The starting design is an antibody Fv set against the sulfur carrier subunit of molybdopterin synthase from Gammaproteobacteria. Its heavy CDR2 lies along an exposed strand and a hydrophobic patch, while heavy CDR3 and the light chain flank the target's C-terminal tail. The structures, like every effect on binding described here, come from computation rather than experiment.

Target: MLKILYFARLRDEVGCSKELLQWQDHFASVNDIKTLLNQRGEPWQQAFSDNILHAVNQHVVQSDHAITDGDEIAFFPPVTGG

Starting design: VH: QVQLQESGPGLVKPSETLSLTCTVSGGSVDDEKYYWGWIRQPPGKGLEWIGSIFLSRITAYNPSLKSRVTISVDTSKNQFSLKMNSMTAADTAVYYCARGRNEDYLDDDDDGGSGFEYWGQGTLVTVSS VL: QSALTQPPSVSGAPGQRVAISCTGSSAYIGDDNSVHWYQQLPRTAPKLLIYGNDKRASGVPDRFSGSQSGTSASLVITGLQPEDEADYFCQSVVKDIAYEVFGTGTKVTVL

A model of the two together, with the target as the first chain:
């Protein structure tokens, strides 16, 4: 199981602060999880349509960062504008 | 108005661990609008970002320091802290704590911008045998 | 560790205009990055001067202005005053990983 966390604007948009996601053997990176969540449609598509930050096990990572079963993955809005 | 104050030892022996604490007053360390950073400046040199902590639990670190740095929050004391292992003479610097602000939470009344808006006074840490 | 390059020093007489460049790759300065500028007076903490490329922080005189074009940003001081003698640092955040980078710093000398 993966633990998915949503913070700040993302939490408000998707309507929950956390969920458990079933591990699948073909998952390789954070990007696979973003793709899966986007496939749900709204409100995930809107929540993930802007630039967002990602963390794996409490460390900020790029979307190509590898994941394993049991990981905690957090999504939150960017810390600077531009 | 928020204020930040660094505290900790001014002298650390080589190979020992530095432990600094930043006390936040006039605001809350767990406020989602803000993130909290540590920056250092060797004497006569430029500013170096050490790392930041977001949402009381998520960290980003300078890749050159990441292996020996830990930043954490203590919400009960309204503080955040820096631990840095294996100190050397090259780590002698003024250490600053600072508050950054998420762009999504900019407010007309707060006139603050993104980036590090509020800084502590800084504390000199000397690494000497 | 700095990937943001600034001239080491610039100088001007009182009343003159000085400009400080900050250059980097598109990872540091570009469409999705904002540049911030800090003033550091001697023996003091840095002070936020400009944020979001061109917005003045509270209390900053309008003789300070910022701009960004391509992979370069600029801080301009017009009507240079003796109290502007300080070190100036640019700063940006690397997109996608929240890695913050300060420029190499520029000493402004008022002649």
């Amino acid at each position: 199981m993966l633990k998915i966390l949503y913070f700040a604007r993302l939490r408000d948009e998707v309507g929950c602060s956390k969920e458990l996601l079933q591990w699948q053997d073909h998952f390789a990176s954070v990007n696979d999880i973003k793709t899966l969540l986007n496939q749900r449609g709204e409100p995930w598509q809107q929540a993930f349509s802007d630039n967002i930050l990602h963390a794996v096990n409490q460390h900020v990572v790029q979307s190509d960062h590898a994941i394993t079963d049991g990981d905690e993955i957090a999504f939150f809005p960017p810390v600077t504008g531009g | 108005q928020v204020q930040l104050q660094e505290s900790g030892p001014g002298l650390v022996k080589p190979s020992e661990t530095l432990s600094l604490t930043c006390t936040v007053s006039g605001g809350s360390v767990d406020d989602e609008k803000y993130y909290w950073g540590w920056i250092r400046q060797p004497p006569g040199k430029g500013l170096e970002w050490i790392g930041s902590i977001f949402l009381s639990r998520i960290t980003a670190y300078n890749p050159s320091l990441k292996s020996r740095v830990t930043i954490s929050v203590d919400t009960s004391k309204n503080q955040f802290s820096l631990k840095m292992n294996s100190m050397t003479a090259a780590d002698t610097a003024v250490y600053y704590c600072a508050r950054g602000r998420n762009e999504d939470y900019l407010d007309d009344d707060d006139d603050g911008g993104s980036g590090f808006e509020y800084w502590g006074q800084g504390t000199l840490v000397t690494v000497s045998s | 560790q700095s990937a943001l390059t600034q001239p080491p020093s610039v100088s001007g007489a009182p009343g003159q205009r000085v400009a400080i460049s900050c250059t980097g790759s598109s990872a540091y300065i570009g469409d999705d990055n904002s540049v911030h500028w800090y003033q550091q007076l001697p023996r003091t903490a840095p002070k936020l001067l400009i944020y979001g490329n061109d917005k003045r922080a509270s209390g900053v005189p309008d003789r300070f202005s910022g701009s960004q074009s391509g992979t370069s940003a600029s801080l301009v001081i017009t009507g240079l005053q003796p109290e502007d003698e300080a070190d100036y640092f640019c700063q940006s955040v690397v997109k996608d990983i929240a890695y913050e980078v300060f420029g190499t710093g520029t000493k402004v000398t008022v002649l």

Numbering is sequential along each chain, with no antibody scheme applied. Heavy Phe54, Leu55 and Ile58 together cover the patch formed by target Phe7, Ala55, Phe76 and Val79. Heavy Thr59 pairs its backbone with target Gln58 and Val60. Salt bridges join heavy Glu32, Arg57 and Asp104 to target Arg11, Glu72 and Arg9, respectively. Each step mutates the current lead and is judged against it.

What happens when heavy E32L, heavy Y35P and light I97Q are made together? Glu32 pairs with target Arg11, Tyr35 rests against target Val79, and Ile97 meets target Gln62.

Result: The combination is predicted to be deleterious. Leu32 has no lasting contact, Pro35 meets target Gly81, Gln97 stays beside target Gln62, and the pose shifts. The lost salt bridge or proline's constraint on the loop could be responsible, but the effects cannot be separated. The starting design remains the lead.

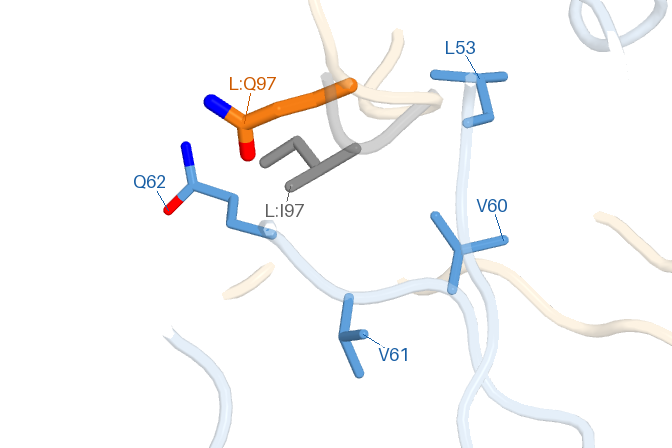
Light I97Q near target Leu53, Val60, Val61 and Gln62, with the old side chain gray, the new one orange and target residues blue. In every panel, a dashed line is a polar contact in that particular model; a bond that most other predictions lack is treated as absent in the text.

How do heavy L55F, R57K and R101K fare as a set? Leu55 touches target Phe7 and Phe76, Arg57 lies against target Phe7 and pairs with Glu72, and Arg101 only grazes target Val79.

Result: This step is predicted to be strongly beneficial, and all three mutations enter the lead. Phe55 extends its reach to target Ala8 and Val79. Lys57 keeps the salt bridge and lies against target Leu5 and Gln58, while Lys101 stays marginal. Fuller coverage of the hydrophobic patch is a plausible reason, though this step alone cannot assign credit.

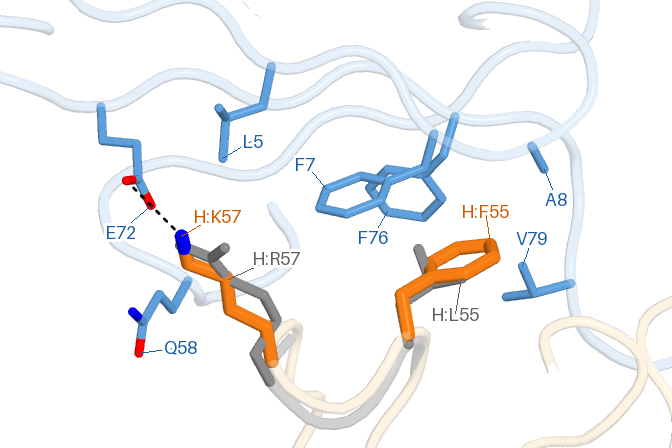
Heavy R57K and L55F with target Leu5, Phe7, Ala8, Gln58, Glu72, Phe76 and Val79.

What does heavy F55L do, with both new lysines left in place? Phe55 spans target Phe7, Ala8, Phe76 and Val79.

Result: The reversal is predicted to be strongly deleterious, so Phe55 stays. Leucine reaches only target Phe7 and Phe76, and heavy Lys57 loses its salt bridge. This isolates position 55 and suggests that the broad aromatic ring fills the patch in a way that a smaller hydrophobic side chain cannot.

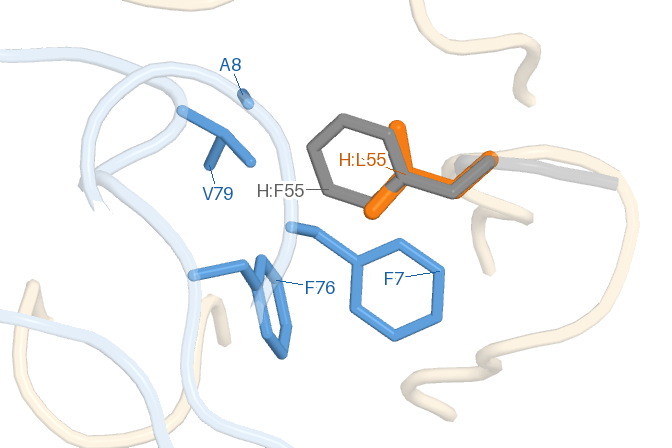
Heavy F55L with target Phe7, Ala8, Phe76 and Val79.

How does the target's tail respond to light V93A? Val93, in CDR3, sits against target Thr80.

Result: The mutation is predicted to be beneficial and is carried forward. Ala93 still touches target Thr80, light Glu100 now does too, and heavy Asp104 gains a backbone hydrogen bond with target Pro78. Removing valine's branches may let the tail settle more closely between the chains.

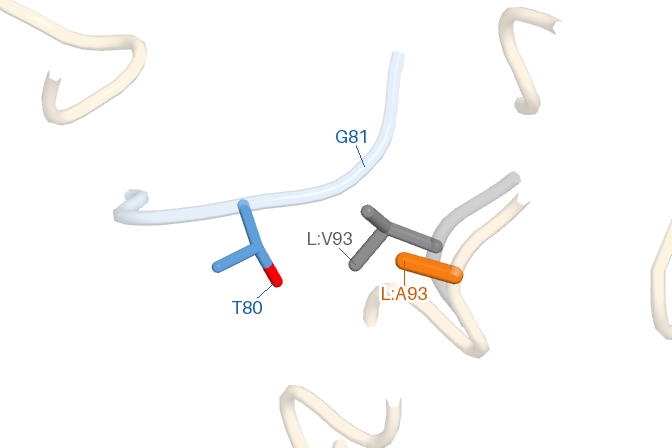
Light V93A with target Thr80 and Gly81.

What follows from heavy Y35S? In the current lead, the ring of Tyr35 leans on target Thr80.

Result: The exchange is predicted to be neutral, and the lead keeps tyrosine. Ser35 hydrogen-bonds to target Thr80, while heavy Glu103 and Asp104 lose backbone bonds to target Val79 and Pro78. Gains and losses appear to cancel.

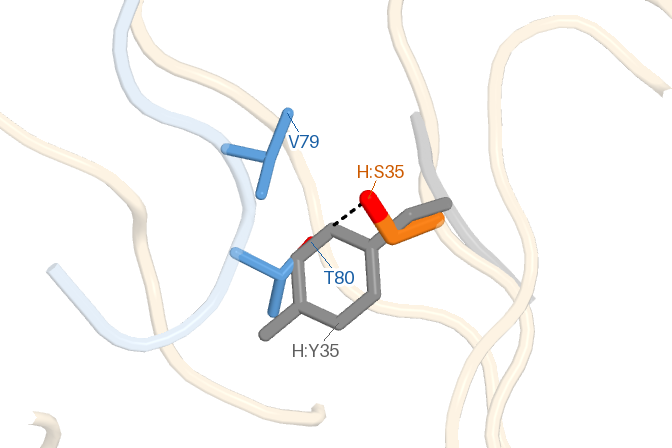
Heavy Y35S with target Val79 and Thr80.

What is the effect of an acidic side chain, introduced by heavy F55D? Phe55 still covers target Phe7, Ala8, Phe76 and Val79.

Result: Aspartate is predicted to be strongly deleterious and is discarded. It touches only target Phe7, and heavy CDR3 loses contacts with target Pro78. Like leucine, it covers less of the patch, and it probably also pays for placing a charge against nonpolar surface.

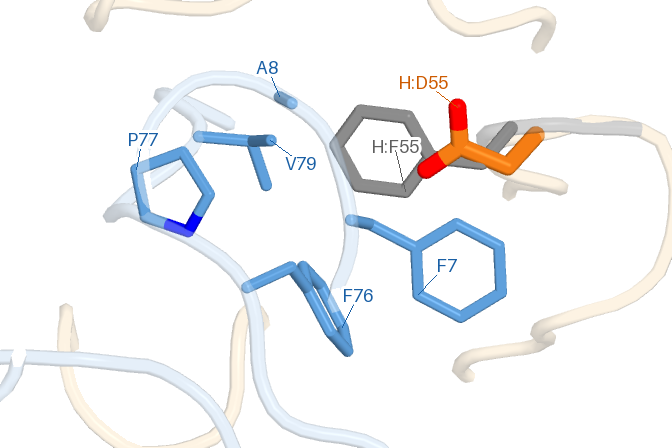
Heavy F55D with target Phe7, Ala8, Phe76, Pro77 and Val79.

Where do light N33T, I97E and A98T take the design? Asn33 brushes target Gly82, Ile97 rests on target Gln62, and Ala98 lightly meets target Val60, Val79 and Thr80.

Result: Together they are predicted to be deleterious, and none is kept. Thr33 makes no stable contact, Glu97 only skims target Gln62 and Thr80, and Thr98 remains peripheral. Weaker packing at position 97 may contribute, but no mutation is tested alone here.

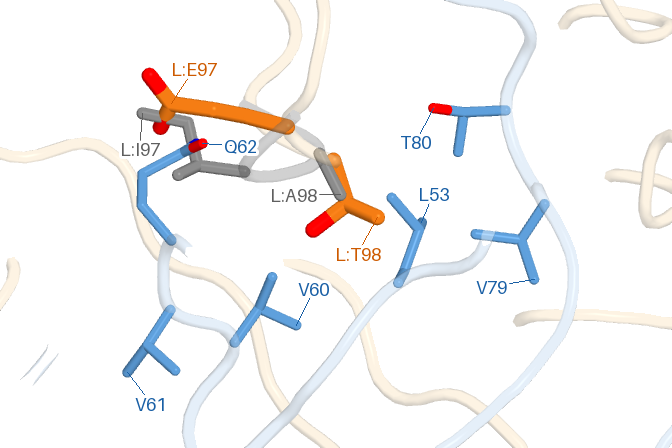
Light A98T and I97E with target Leu53, Val60, Val61, Gln62, Val79 and Thr80.

What about heavy F54Y with light N33P and D96N? Phe54 contacts target Val79 and Thr80. Asn33 grazes target Gly82, and Asp96 sits loosely by target Leu53 and Val60 through Gln62.

Result: This set is predicted to be deleterious, leaving the lead unchanged. Tyr54 keeps target Val79 but loses Thr80, Pro33 has no persistent partner, and Asn96 just brushes target Leu53. The added hydroxyl may fit poorly beside the tail, though either light mutation could share the blame.

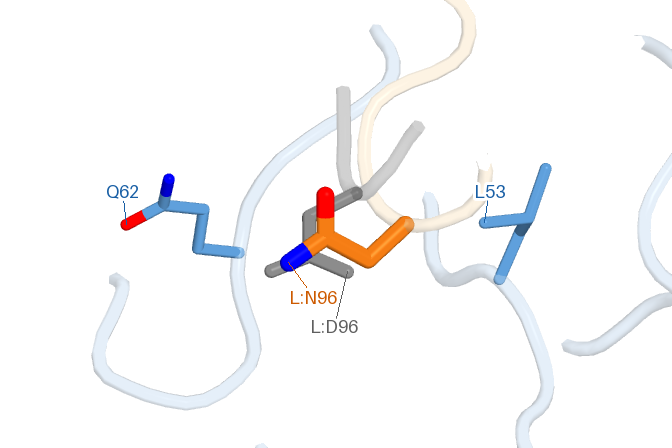
Light D96N with target Leu53 and Gln62.

How does the complex take heavy F55K, heavy K57R and light D96G? Phe55 covers the hydrophobic patch, Lys57 touches target Leu5 and Gln58 and pairs with Glu72, and Asp96 makes only glancing contacts.

Result: The trio is predicted to be strongly deleterious and is dropped. No reliable binding arrangement emerges, so new contacts cannot be described. Given the leucine and aspartate variants, losing Phe55 is the likeliest cause, although it is not isolated here.

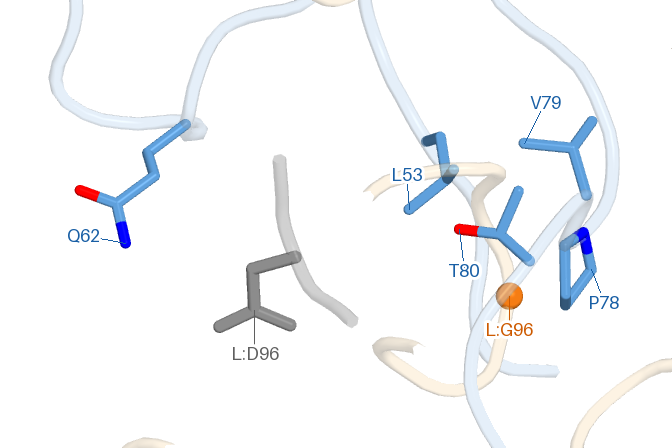
Light D96G, with the variant laid onto the earlier design's pose, near target Leu53, Gln62, Pro78, Val79 and Thr80.

What comes of heavy E117A? Glu117, toward the end of CDR3, has no regular contact with the target.

Result: The mutation is predicted to be beneficial and joins the lead. Ala117 does not touch the target either, but heavy Glu103 gains a backbone hydrogen bond with target Pro78, and heavy Asp104 now rests against that proline. The effect is presumably indirect, perhaps through the loop's shape or its reduced negative charge.

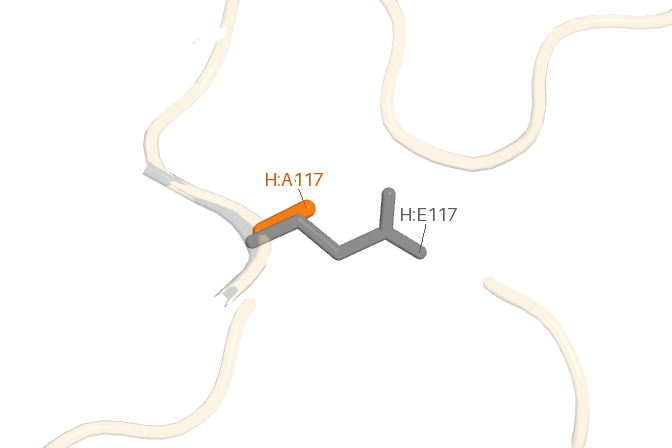
Heavy E117A, with no target residue close enough to be drawn.

What changes with heavy K57H? Lys57 lies along target Gln58 and forms a salt bridge with target Glu72.

Result: Histidine is predicted to be neutral, so lysine stays. His57 hydrogen-bonds to target Gln58 and Glu72 and also touches Phe7. These contacts seem to compensate for the salt bridge, suggesting that a full positive charge is not essential here.

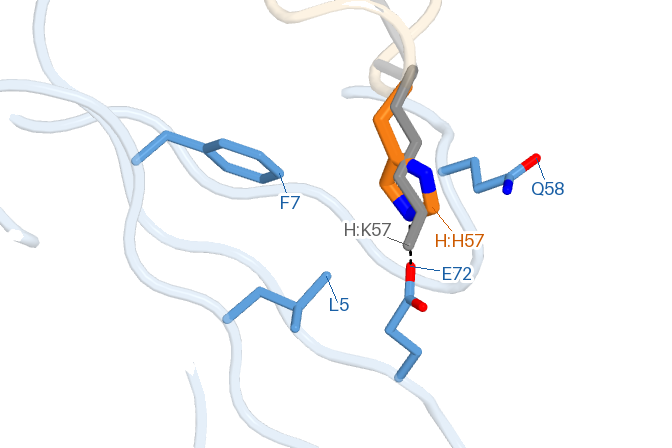
Heavy K57H with target Leu5, Phe7, Gln58 and Glu72.

How do heavy Y35D, F54L and E103K act in concert? Tyr35 touches target Thr80, and Phe54 touches target Val79 and Thr80. Glu103 makes backbone bonds with target Pro78 and Val79 and also contacts Gly82.

Result: The step is predicted to be strongly deleterious and is not adopted. Asp35 hydrogen-bonds to target Thr80, Leu54 retains only target Val79, and Lys103 engages only target Gly82. Heavy Asp104 also loses its backbone bond to target Pro78. The loop's pairing with the tail comes apart, which probably explains much of the loss without identifying which mutation causes it.

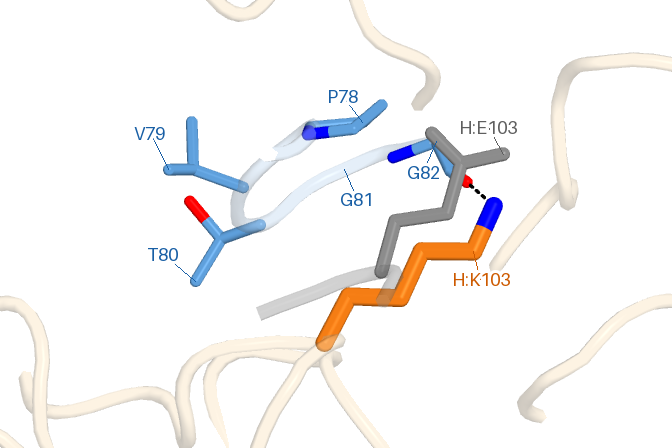
Heavy E103K with target Pro78, Val79, Thr80, Gly81 and Gly82.

What does heavy I58K do? Ile58 nestles among target Phe7, Ala55, Gln58 and Phe76.

Result: Lysine is predicted to be strongly deleterious, and the complex can no longer be modelled with confidence. A long, charged side chain is probably ill suited to this largely nonpolar hollow, and it could disturb the backbone pairing of neighboring heavy Thr59. The lead retains Ile58.

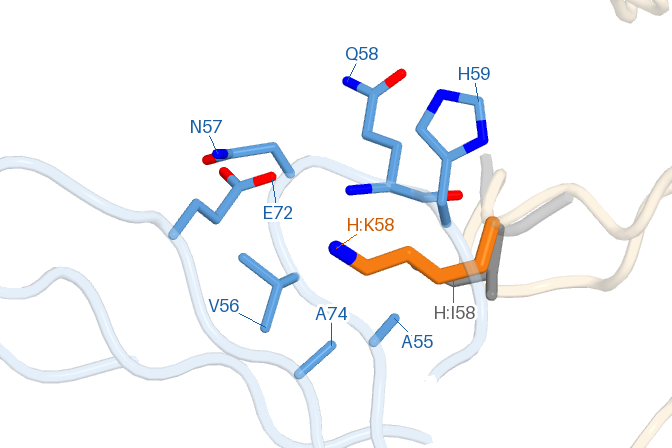
Heavy I58K, with the variant laid onto the earlier design's pose, near target Ala55, Val56, Asn57, Gln58, His59, Glu72 and Ala74.

How is light E100W received? Glu100, in CDR3, lies against target Thr80.

Result: Tryptophan is predicted to be deleterious and is set aside. It still touches target Thr80, but heavy Tyr35 shifts from Thr80 to Val79, and heavy Glu103 loses its hold on target Pro78. The bulky ring may push the tail out of position.

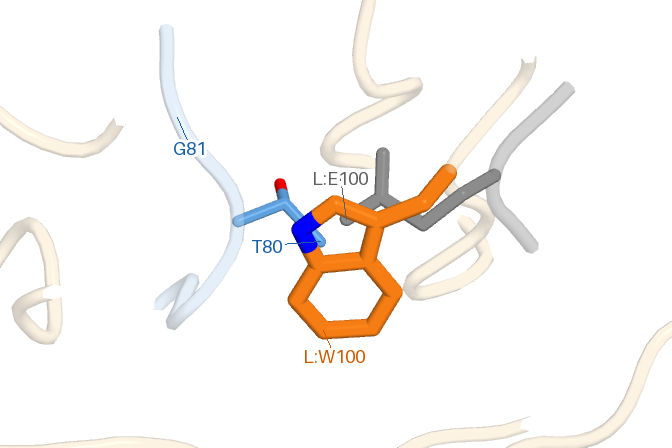
Light E100W with target Thr80 and Gly81.

What difference does light I97L make? Ile97 contacts target Gln62.

Result: The swap is predicted to be neutral, and isoleucine stays. Leu97 touches target Val61 as well as Gln62, while heavy Glu103 loses its backbone bond with target Pro78. This edge of the interface seems to accept either aliphatic shape.

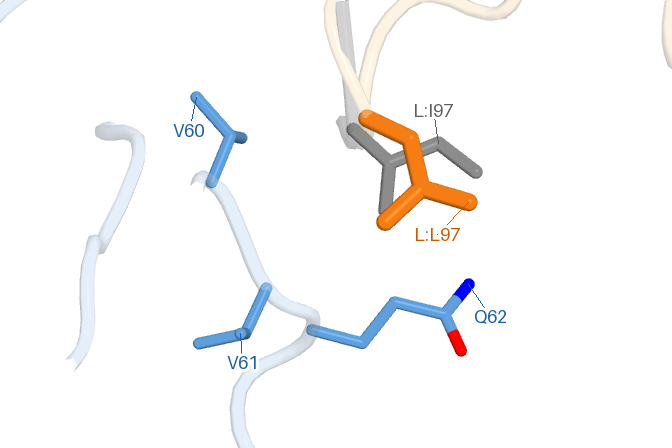
Light I97L with target Val60, Val61 and Gln62.

What happens with light S34D? Ser34, in CDR1, forms a backbone hydrogen bond with target Gly81.

Result: This mutation is predicted to be neutral and is not carried forward. Asp34 keeps the same bond, as one might expect of a contact made through the main chain. New hydrogen bonds from heavy Ser114 to target Gly81 and from light Ala93 to target Gly82 bring no clear advantage.

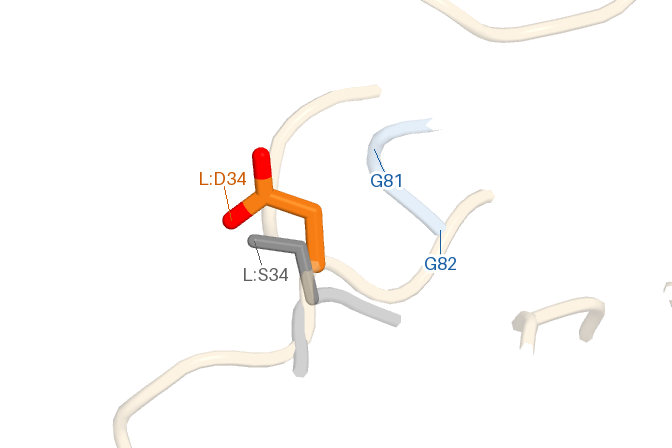
Light S34D with target Gly81 and Gly82.

The best design overall carries heavy L55F, R57K, R101K and E117A together with light V93A. Its interface is modelled with confidence, and it is predicted to bind far better than the starting design.

Final design: VH: QVQLQESGPGLVKPSETLSLTCTVSGGSVDDEKYYWGWIRQPPGKGLEWIGSIFFSKITAYNPSLKSRVTISVDTSKNQFSLKMNSMTAADTAVYYCARGKNEDYLDDDDDGGSGFAYWGQGTLVTVSS VL: QSALTQPPSVSGAPGQRVAISCTGSSAYIGDDNSVHWYQQLPRTAPKLLIYGNDKRASGVPDRFSGSQSGTSASLVITGLQPEDEADYFCQSAVKDIAYEVFGTGTKVTVL

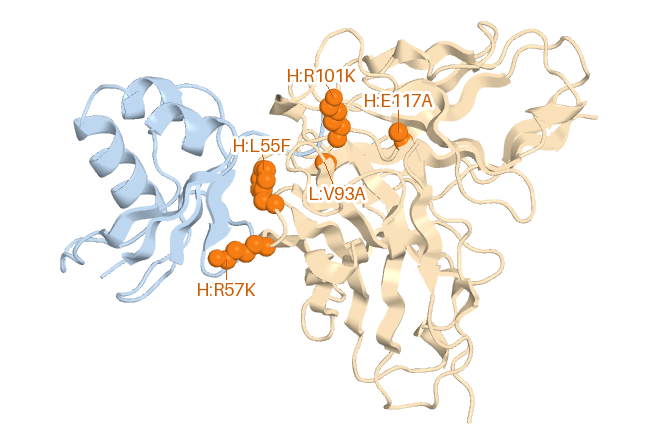
The whole final complex, with the target pale blue, the binder pale orange and side chains that differ from the start shown as orange spheres.

The predictions favor a hydrophobic center in heavy CDR2, with phenylalanine at 55 over target Phe7, Ala8, Phe76 and Val79, and isoleucine at 58 beside target Ala55. Next to them, heavy Thr59 supplies backbone pairing, and lysine or histidine at heavy 57 provides a polar partner for target Glu72. Heavy Glu32 and Asp104 complement target Arg11 and Arg9, and heavy Phe54 rests on the tail, although none of these three is tested alone.

Along the tail, the predictions favor a small side chain at light 93 and backbone pairing through heavy 103 and 104, apparently helped from a distance by alanine at heavy 117. There is some freedom at heavy 35 (tyrosine or serine), light 34 (serine or aspartate) and light 97 (isoleucine or leucine). The changes to avoid are a smaller or charged side chain at heavy 55, lysine at heavy 58, and a bulky ring at light 100 beside target Thr80.